# Fitting a minibinder to a secreted Xanthomonas protein

A phenylalanine projects from a strand of the target, a secreted protein from Xanthomonas, and meets two helices of a 93-residue minibinder. All structures and binding outcomes here are computer predictions, not measurements.

Target sequence: MTDPKIIPITLTVAHVEFGGNTGRGAYFYSFSPDLLICGKGEQGVTLRYAFCKSVPHRFKIISLLNSDSTGQIGPAEIASDGSWVQVVNANKDRTLIFFSVVVKDTHTGTHFSCDPQVGNDPEISPTEFGRH

Starting binder: HLTNLEEVREEMYRYLERTGALRELRRLVRRAFNAGSIREAYRIGDEFKRKFRRYFREFVREYGLEELLRNTYDVYEGAIMYYLYYLLEKEAQ

Predicted complex (target, then binder):
Amino acid sequence: MTDPKIIPITLTVAHVEFGGNTGRGAYFYSFSPDLLICGKGEQGVTLRYAFCKSVPHRFKIISLLNSDSTGQIGPAEIASDGSWVQVVNANKDRTLIFFSVVVKDTHTGTHFSCDPQVGNDPEISPTEFGRH
Amino acid sequence: HLTNLEEVREEMYRYLERTGALRELRRLVRRAFNAGSIREAYRIGDEFKRKFRRYFREFVREYGLEELLRNTYDVYEGAIMYYLYYLLEKEAQ
């Protein structure tokens, strides 16, 4: 049985005193990779957004929102420990999809958003955007 | 007077209409939908998010919603922003 294809995206989050990029400046997040395009041959691939190892366990992923109007994004699956979330991305038509990875800081009760994008283009080669 | 996501969303959309910002955001979504490449659409998407977030911040301040949204600001912002993008994308089709 072949394993499903998974594109891992690493999420780093931190509570900061000021200068954050989310949570009204109280939190900082970043994704790696920062630019994600699903190309030719990447239909039905699982996108997995997971905390890097250094993210404290006080942070839990609690949901994933998306803007898809074209039926390309499947239901979100969230790890029981809140350390990752994943969706299947059909990538059947060229489109831009916004995501919000919603994180709870269990120490403060704050919910904040970490907002990646995904570009679908089933005609473009993956090597044109740096995944090879 | 606003107490839930649906009420905040509807009032935010009225705010965008009254200030003229909705026309600008609609134009951005149409540009992203008709972009010649996914990389250009991606960049327009970044611009849409930046502008929406500025407008949402101004709206929250003007309507005094800071306490209502103390712990849920980003969730409300994202839900309202992405539903707007969904609606405007449907228009562009």

That phenylalanine is target F98. The binder's third helix also lies against target L96 and Q117, while its fourth runs from target R24 past S100 to S69. The loop before the third helix hydrogen-bonds to target R94. Each trial modifies the running best, initially the starting binder.

## Trial 1: K49L and K90Q

Q: Binder K49 lies against target F98 and hydrogen-bonds to Q117, while binder K90 touches target S69. What happens with leucine and glutamine, respectively?

A: Predicted affinity decreases sharply, and both are dropped. L49 contacts only target D115, and Q90 has no lasting partner. Losing a hydrogen bond and a positive charge near that aspartate may be responsible, but the replacements are not tested separately.

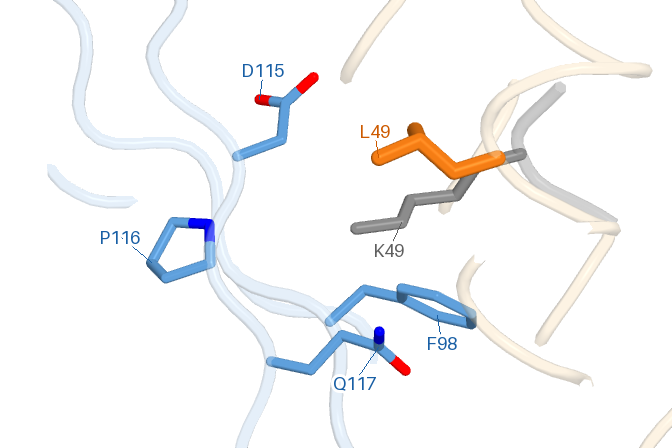
K49L near target F98, D115 and Q117, with the old side chain gray, the new one orange and target residues blue. These views use one predicted model apiece and draw its polar contacts as dashes; some don't hold up in repeat predictions, and the text doesn't count them.

## Trial 2: G78A

Q: Binder G78, in the fourth helix, just grazes target L65. What does adding a methyl group do?

A: The modelled interaction gets much stronger, and G78A joins the running best. Alanine lightly touches target L65, S100 and S113, and binder K49 gains a salt bridge to target D115. The methyl probably fills a small gap and steadies the helix.

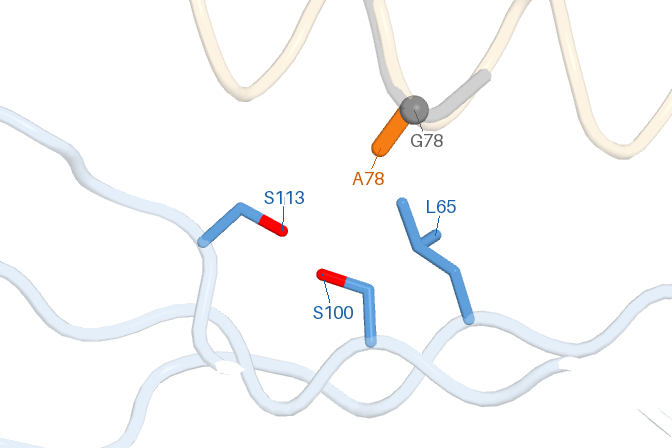
G78A with target L65, S100 and S113.

## Trial 3: G36A and Y85F

Q: Binder G36 hydrogen-bonds through its backbone to target R94, and binder Y85 rests against target S67 and F98. How do alanine and phenylalanine compare?

A: The pair scores below the running best and is set aside. A36 loses the loop's bond, while F85 keeps target F98 but leaves S67. Either glycine's flexibility or tyrosine's hydroxyl could be missed.

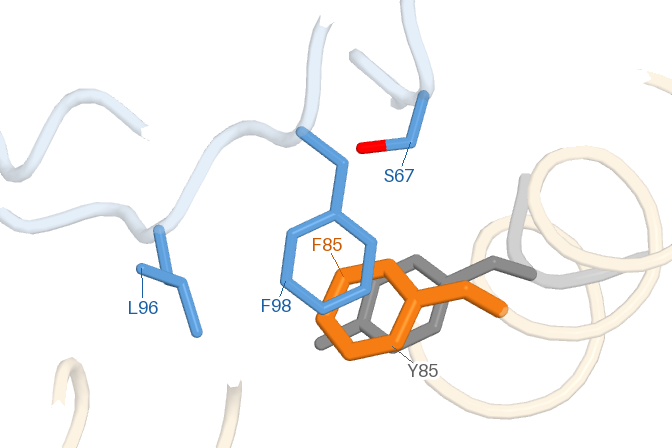
Y85F with target S67, L96 and F98.

## Trial 4: Y73D

Q: Binder Y73, early in the fourth helix, leans on target R24. What follows from aspartate here?

A: Predicted affinity hardly moves, so tyrosine stays. D73 forms a salt bridge with target R24, but binder F48 loses contact with target F98. The charge pair may only repay the loss of aromatic packing.

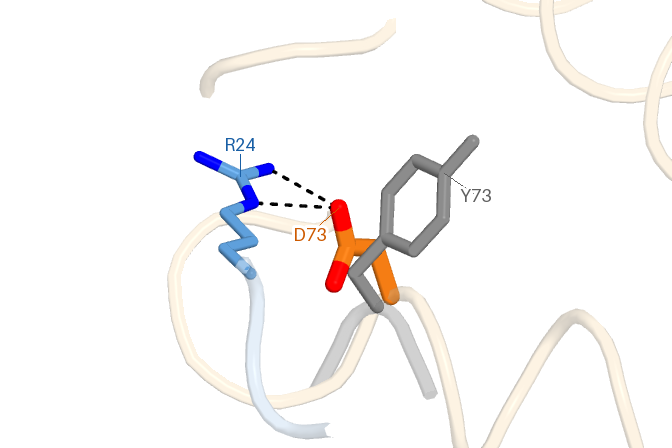
Y73D beside target R24.

## Trial 5: E89D

Q: Binder E89, late in the fourth helix, hydrogen-bonds to the backbone and side chain of target S69. What does a shorter acid do?

A: The predicted effect is neutral, and glutamate remains. D89 loses the backbone bond but still reaches the serine's hydroxyl, which may suffice at this end of the interface.

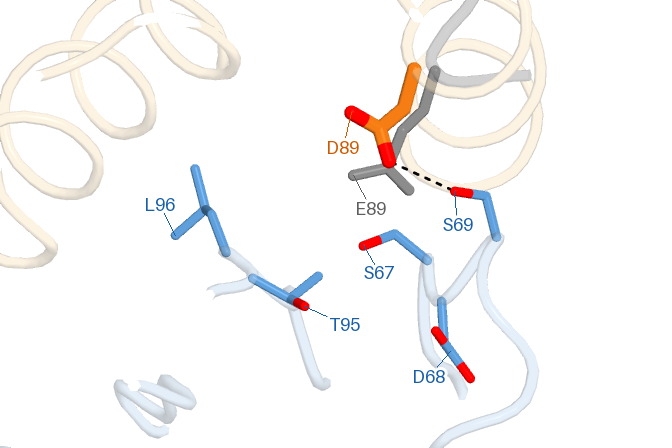
E89D with target D68, S69 and T95.

## Trial 6: G45V

Q: Binder G45, in the third helix, sits just within reach of target L96 and F98. How does valine fare?

A: It scores far below the running best and is discarded. V45 contacts both hydrophobic residues, but binder F48 leaves target F98 and binder D74 leaves target S113. The branched side chain probably wedges apart closely fitting surfaces.

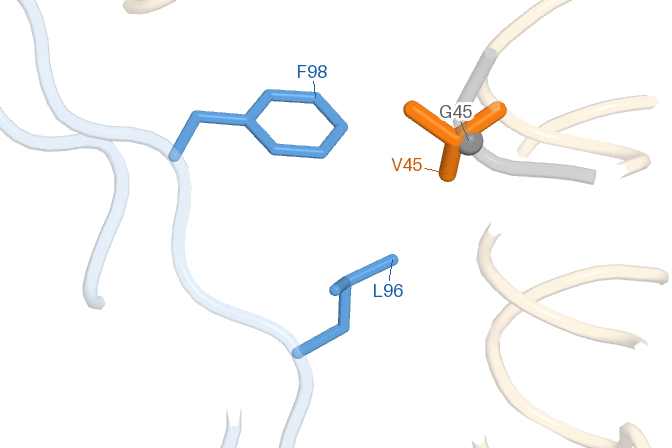
G45V facing target L96 and F98.

## Trial 7: A35R

Q: Binder A35, in the loop, makes a backbone hydrogen bond to target R94. What is the effect of arginine?

A: The replacement is expected to reduce affinity greatly and is not kept. The backbone bond survives, so the contacts offer little explanation. Longer-range repulsion from target R94 is one possibility.

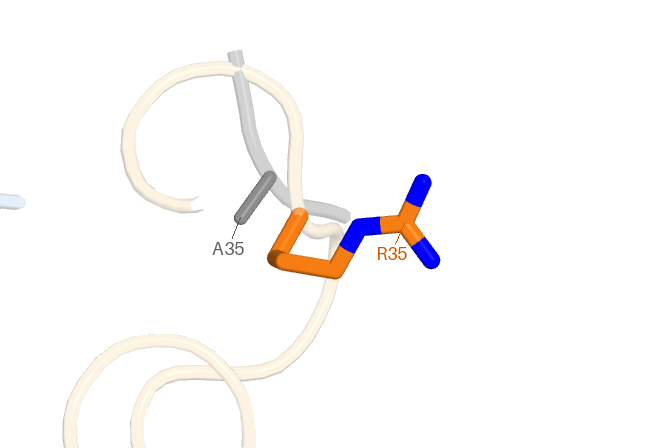
A35R, with no target residue close enough to be drawn.

## Trial 8: A35M and Y73Q

Q: Binder A35 bonds to target R94, and binder Y73 lies against target R24. What if they become methionine and glutamine?

A: The modelled interaction gets weaker, and neither is retained. M35 loses the backbone bond, and Q73 only brushes target R24. Loosening at either site could account for the decline.

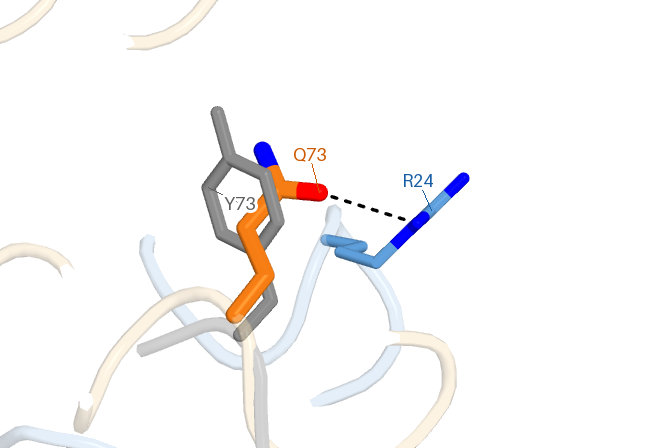
Y73Q beside target R24.

## Trial 9: G45M

Q: Binder G45 makes only glancing contact with target L96 and F98. How does flexible, unbranched methionine behave there?

A: The predicted effect is strongly negative, so glycine stays. M45 meets both residues, yet binder F48 again loses target F98. Since valine fares similarly, bulk seems a likelier cause than branching.

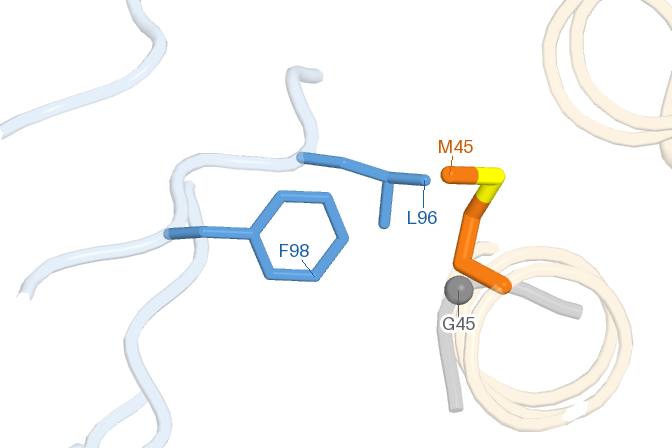
G45M facing target L96 and F98.

## Trial 10: Y86H

Q: Binder Y86, in the fourth helix, covers target loop residues D68 and S69. What does histidine do?

A: Predicted affinity decreases, and the running best stands. H86 keeps target S69 and hydrogen-bonds to the backbone of target D68. That bond apparently cannot replace the coverage of a larger ring.

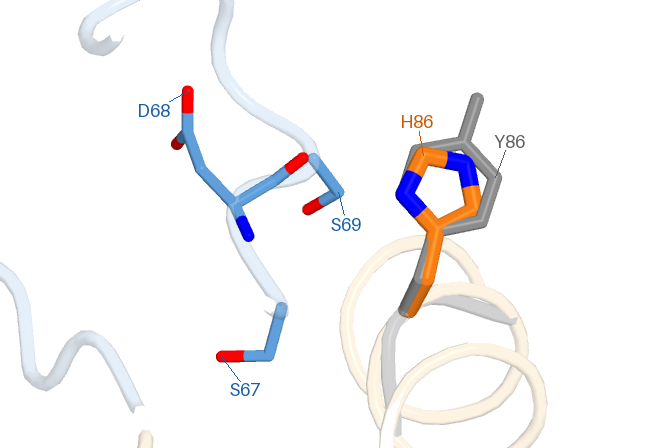
Y86H with target S67, D68 and S69.

## Trial 11: R30E and Y82N

Q: Binder R30, in the second helix, has no stable target contact. Binder Y82, in the fourth, spans target L65 to S67 and F98 to S100, bonding to the F99 backbone. What comes of glutamate at 30 and asparagine at 82?

A: Predicted affinity increases, and both enter the running best. N82 touches target N66 and S67 and hydrogen-bonds to target S100, while E30 still has no partner. A compact amide may suit this polar patch, although the charge reversal could contribute indirectly, so neither earns sole credit.

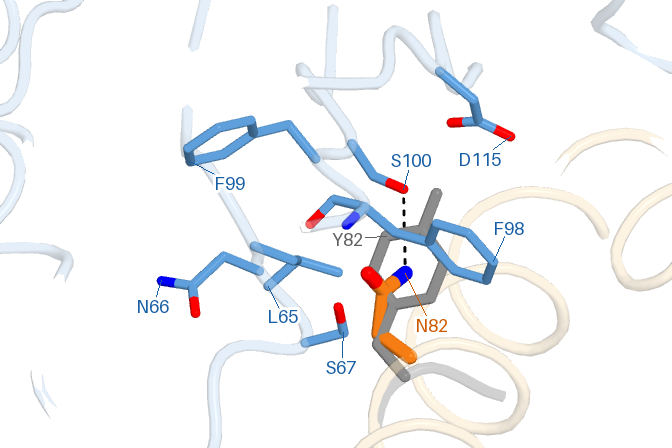
Y82N among target L65, N66, S67, F98, F99 and S100.

## Trial 12: G36D

Q: Binder G36 holds target R94 through a backbone hydrogen bond. Does aspartate change the picture?

A: The design scores level with the running best, which keeps glycine. D36 preserves the bond without adding a salt bridge, suggesting that the backbone does the work here.

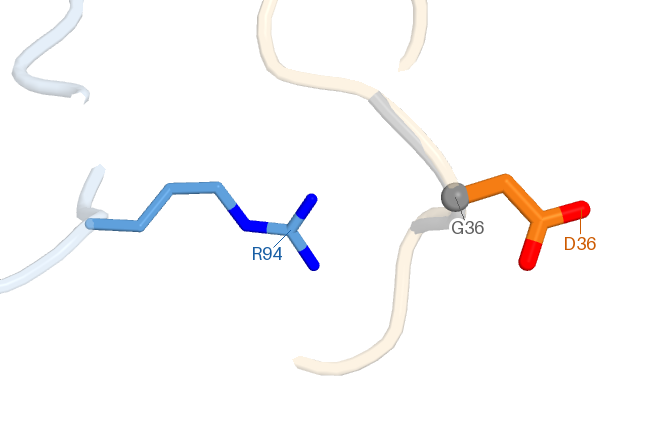
G36D beside target R94.

## Trial 13: S37M and Y42I

Q: Binder loop residue S37 skims target R94. Binder Y42, in the third helix, contacts target L35, L96 and V118 and hydrogen-bonds to target L36 and Q117. How do methionine and isoleucine fare?

A: Predicted affinity is about unchanged, and the pair is not adopted. M37 remains peripheral, while I42 gives up the hydrogen bonds and nestles against target I37 and L96. Hydrophobic packing, perhaps with a restored salt bridge from binder K49 to target D115, may compensate.

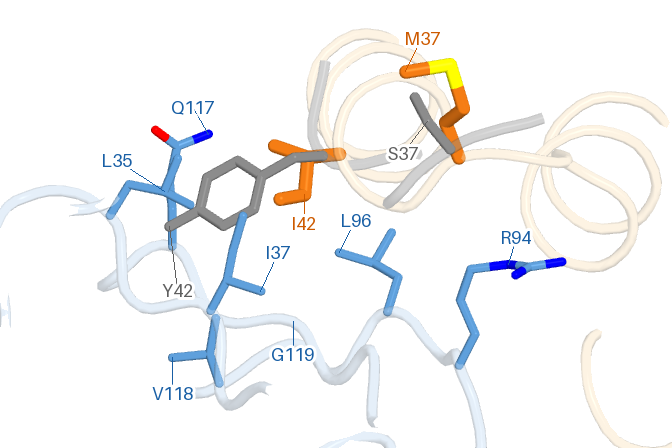
Y42I and S37M with target L35, I37, R94, L96 and Q117.

## Trial 14: A35Q

Q: Binder A35 still bonds to target R94 through its backbone. What happens with glutamine?

A: The modelled interaction holds steady, and alanine stays. Q35 keeps the bond. Length alone therefore seems an unlikely explanation for the arginine result, although the running best has since changed.

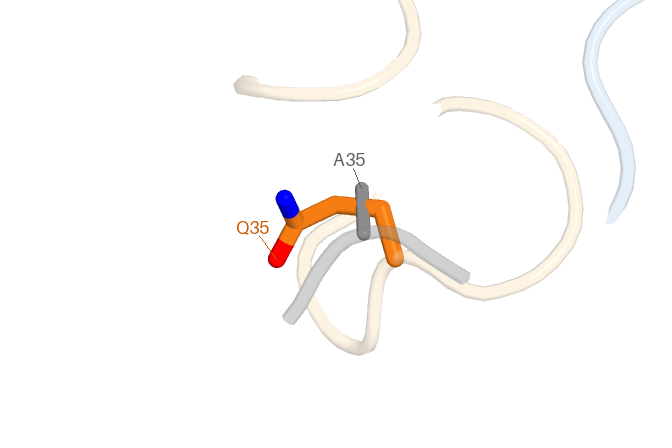
A35Q, with no target residue near enough to appear.

## Trial 15: G45M and Y85M

Q: Binder G45 lightly meets target L96, F98 and Q117, and binder Y85 lies against target S67 and F98. What if both become methionine?

A: Predicted affinity decreases steeply, and both are rejected. M85 keeps tyrosine's partners and M45 presses against target L96 and F98, but the binder loop loses its bonds to target R94. G45M was damaging alone, making it the likely cause.

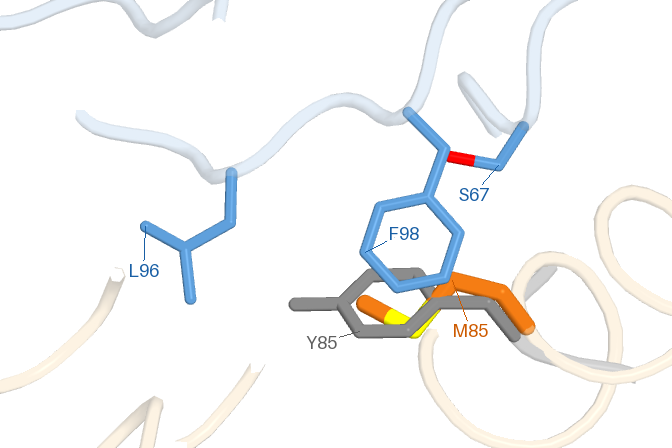
Y85M with target S67, L96 and F98.

## Trial 16: Y86F

Q: Binder Y86 now lies across target S67, D68 and S69. What does removing its hydroxyl do?

A: No appreciable change in affinity is predicted, so tyrosine remains. F86 covers the same residues. Together with the histidine result, this suggests that a large, mostly nonpolar ring matters more than hydrogen bonding.

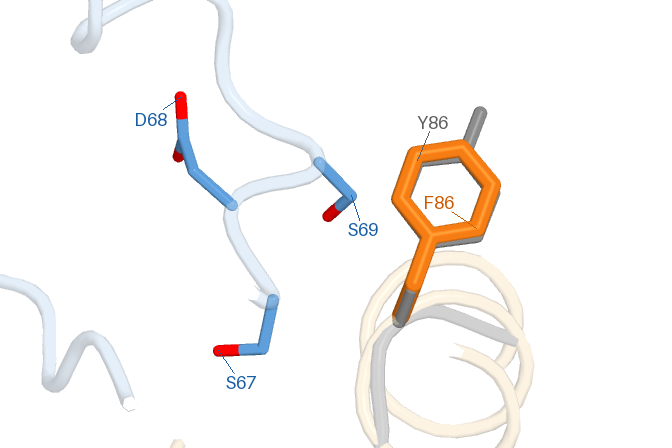
Y86F with target S67, D68 and S69.

## Trial 17: I38W

Q: Binder I38, starting the third helix, sits among target I37, R94 and G119 to D121. How does tryptophan compare?

A: The predicted effect is negative, and isoleucine is kept. W38 additionally reaches target T95 and L96 and hydrogen-bonds to target D121, but binder A35 and G36 release target R94. The large ring probably displaces the neighbouring loop.

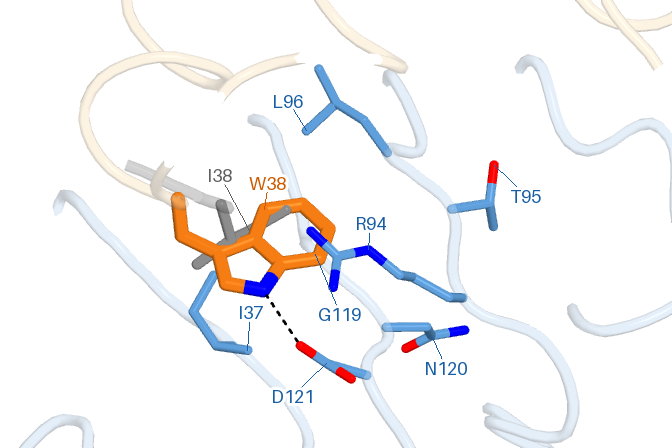
I38W, with the old binder laid onto the new pose, among target I37, R94, L96 and D121.

## Trial 18: D74N

Q: Binder D74, in the fourth helix, hydrogen-bonds to target T22 and the backbones of target G23 and S113. What does its neutral counterpart do?

A: Asparagine scores about even with the running best and is not carried forward. N74 bonds to target G23, R24 and S113, so this site appears to need hydrogen bonding more than charge.

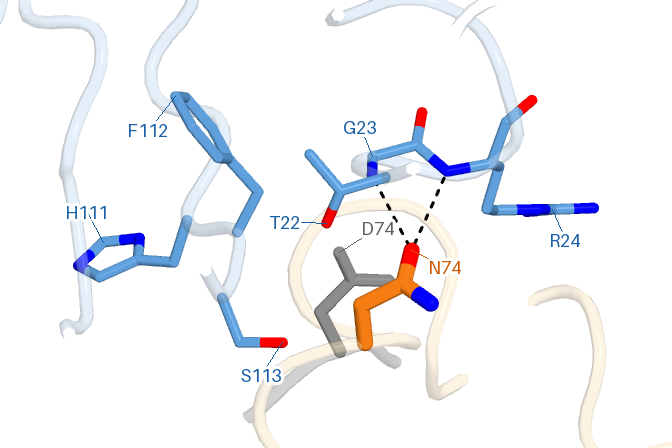
D74N with target T22, G23, R24 and S113.

## Trial 19: A41L and Y42N

Q: Binder A41, in the third helix, grazes target L96, while binder Y42 contacts target L35, L96, Q117 and V118. What follows from leucine at 41 and asparagine at 42?

A: The modelled interaction gets much weaker, and the pair is dropped. L41 meets target R94 to L96, and N42 touches target L35 and bonds to Q117, but the binder loop's bonds to target R94 disappear. Crowding at 41, reduced hydrophobic coverage at 42, or both may be responsible.

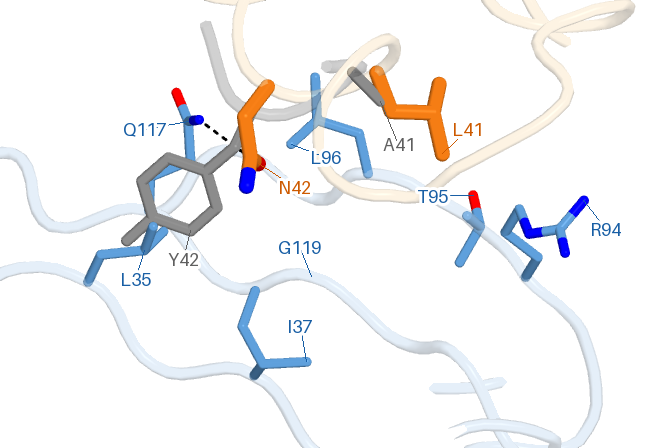
Y42N and A41L with target L35, R94, T95, L96 and Q117.

## What the target wants from a binder

The overall best carries R30E, G78A and Y82N. It scores far above the starting binder, and its interface is predicted with confidence.

Final binder: HLTNLEEVREEMYRYLERTGALRELRRLVERAFNAGSIREAYRIGDEFKRKFRRYFREFVREYGLEELLRNTYDVYEAAIMNYLYYLLEKEAQ

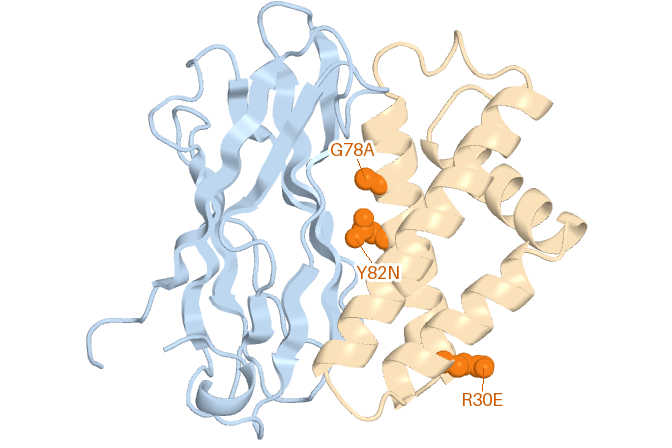
The whole final complex, with the target pale blue, the binder pale orange and side chains that differ from the start as orange spheres.

The predictions favor a close fit around target L96 and F98. Binder F48, K49 and Y85 surround the phenylalanine, glycine at 45 appears to leave it room, and basic K49 and R53 face target D115. Nearby, the binder does well with isoleucine at 38, tyrosine or possibly isoleucine at 42, and a loop whose backbone reaches target R94.

Along the binder's fourth helix, they favor a hydrogen-bonding side chain at 74, alanine at 78 and a six-membered aromatic ring at 86, with either acid accepted at 89. Asparagine at 82 is favored together with glutamate at 30.

The predictions argue against bulk at binder position 45, tryptophan at 38, arginine at 35 and histidine at 86, and against the pairs K49L with K90Q and A41L with Y42N. On this surface, a larger side chain often gains contacts of its own while its neighbours lose theirs.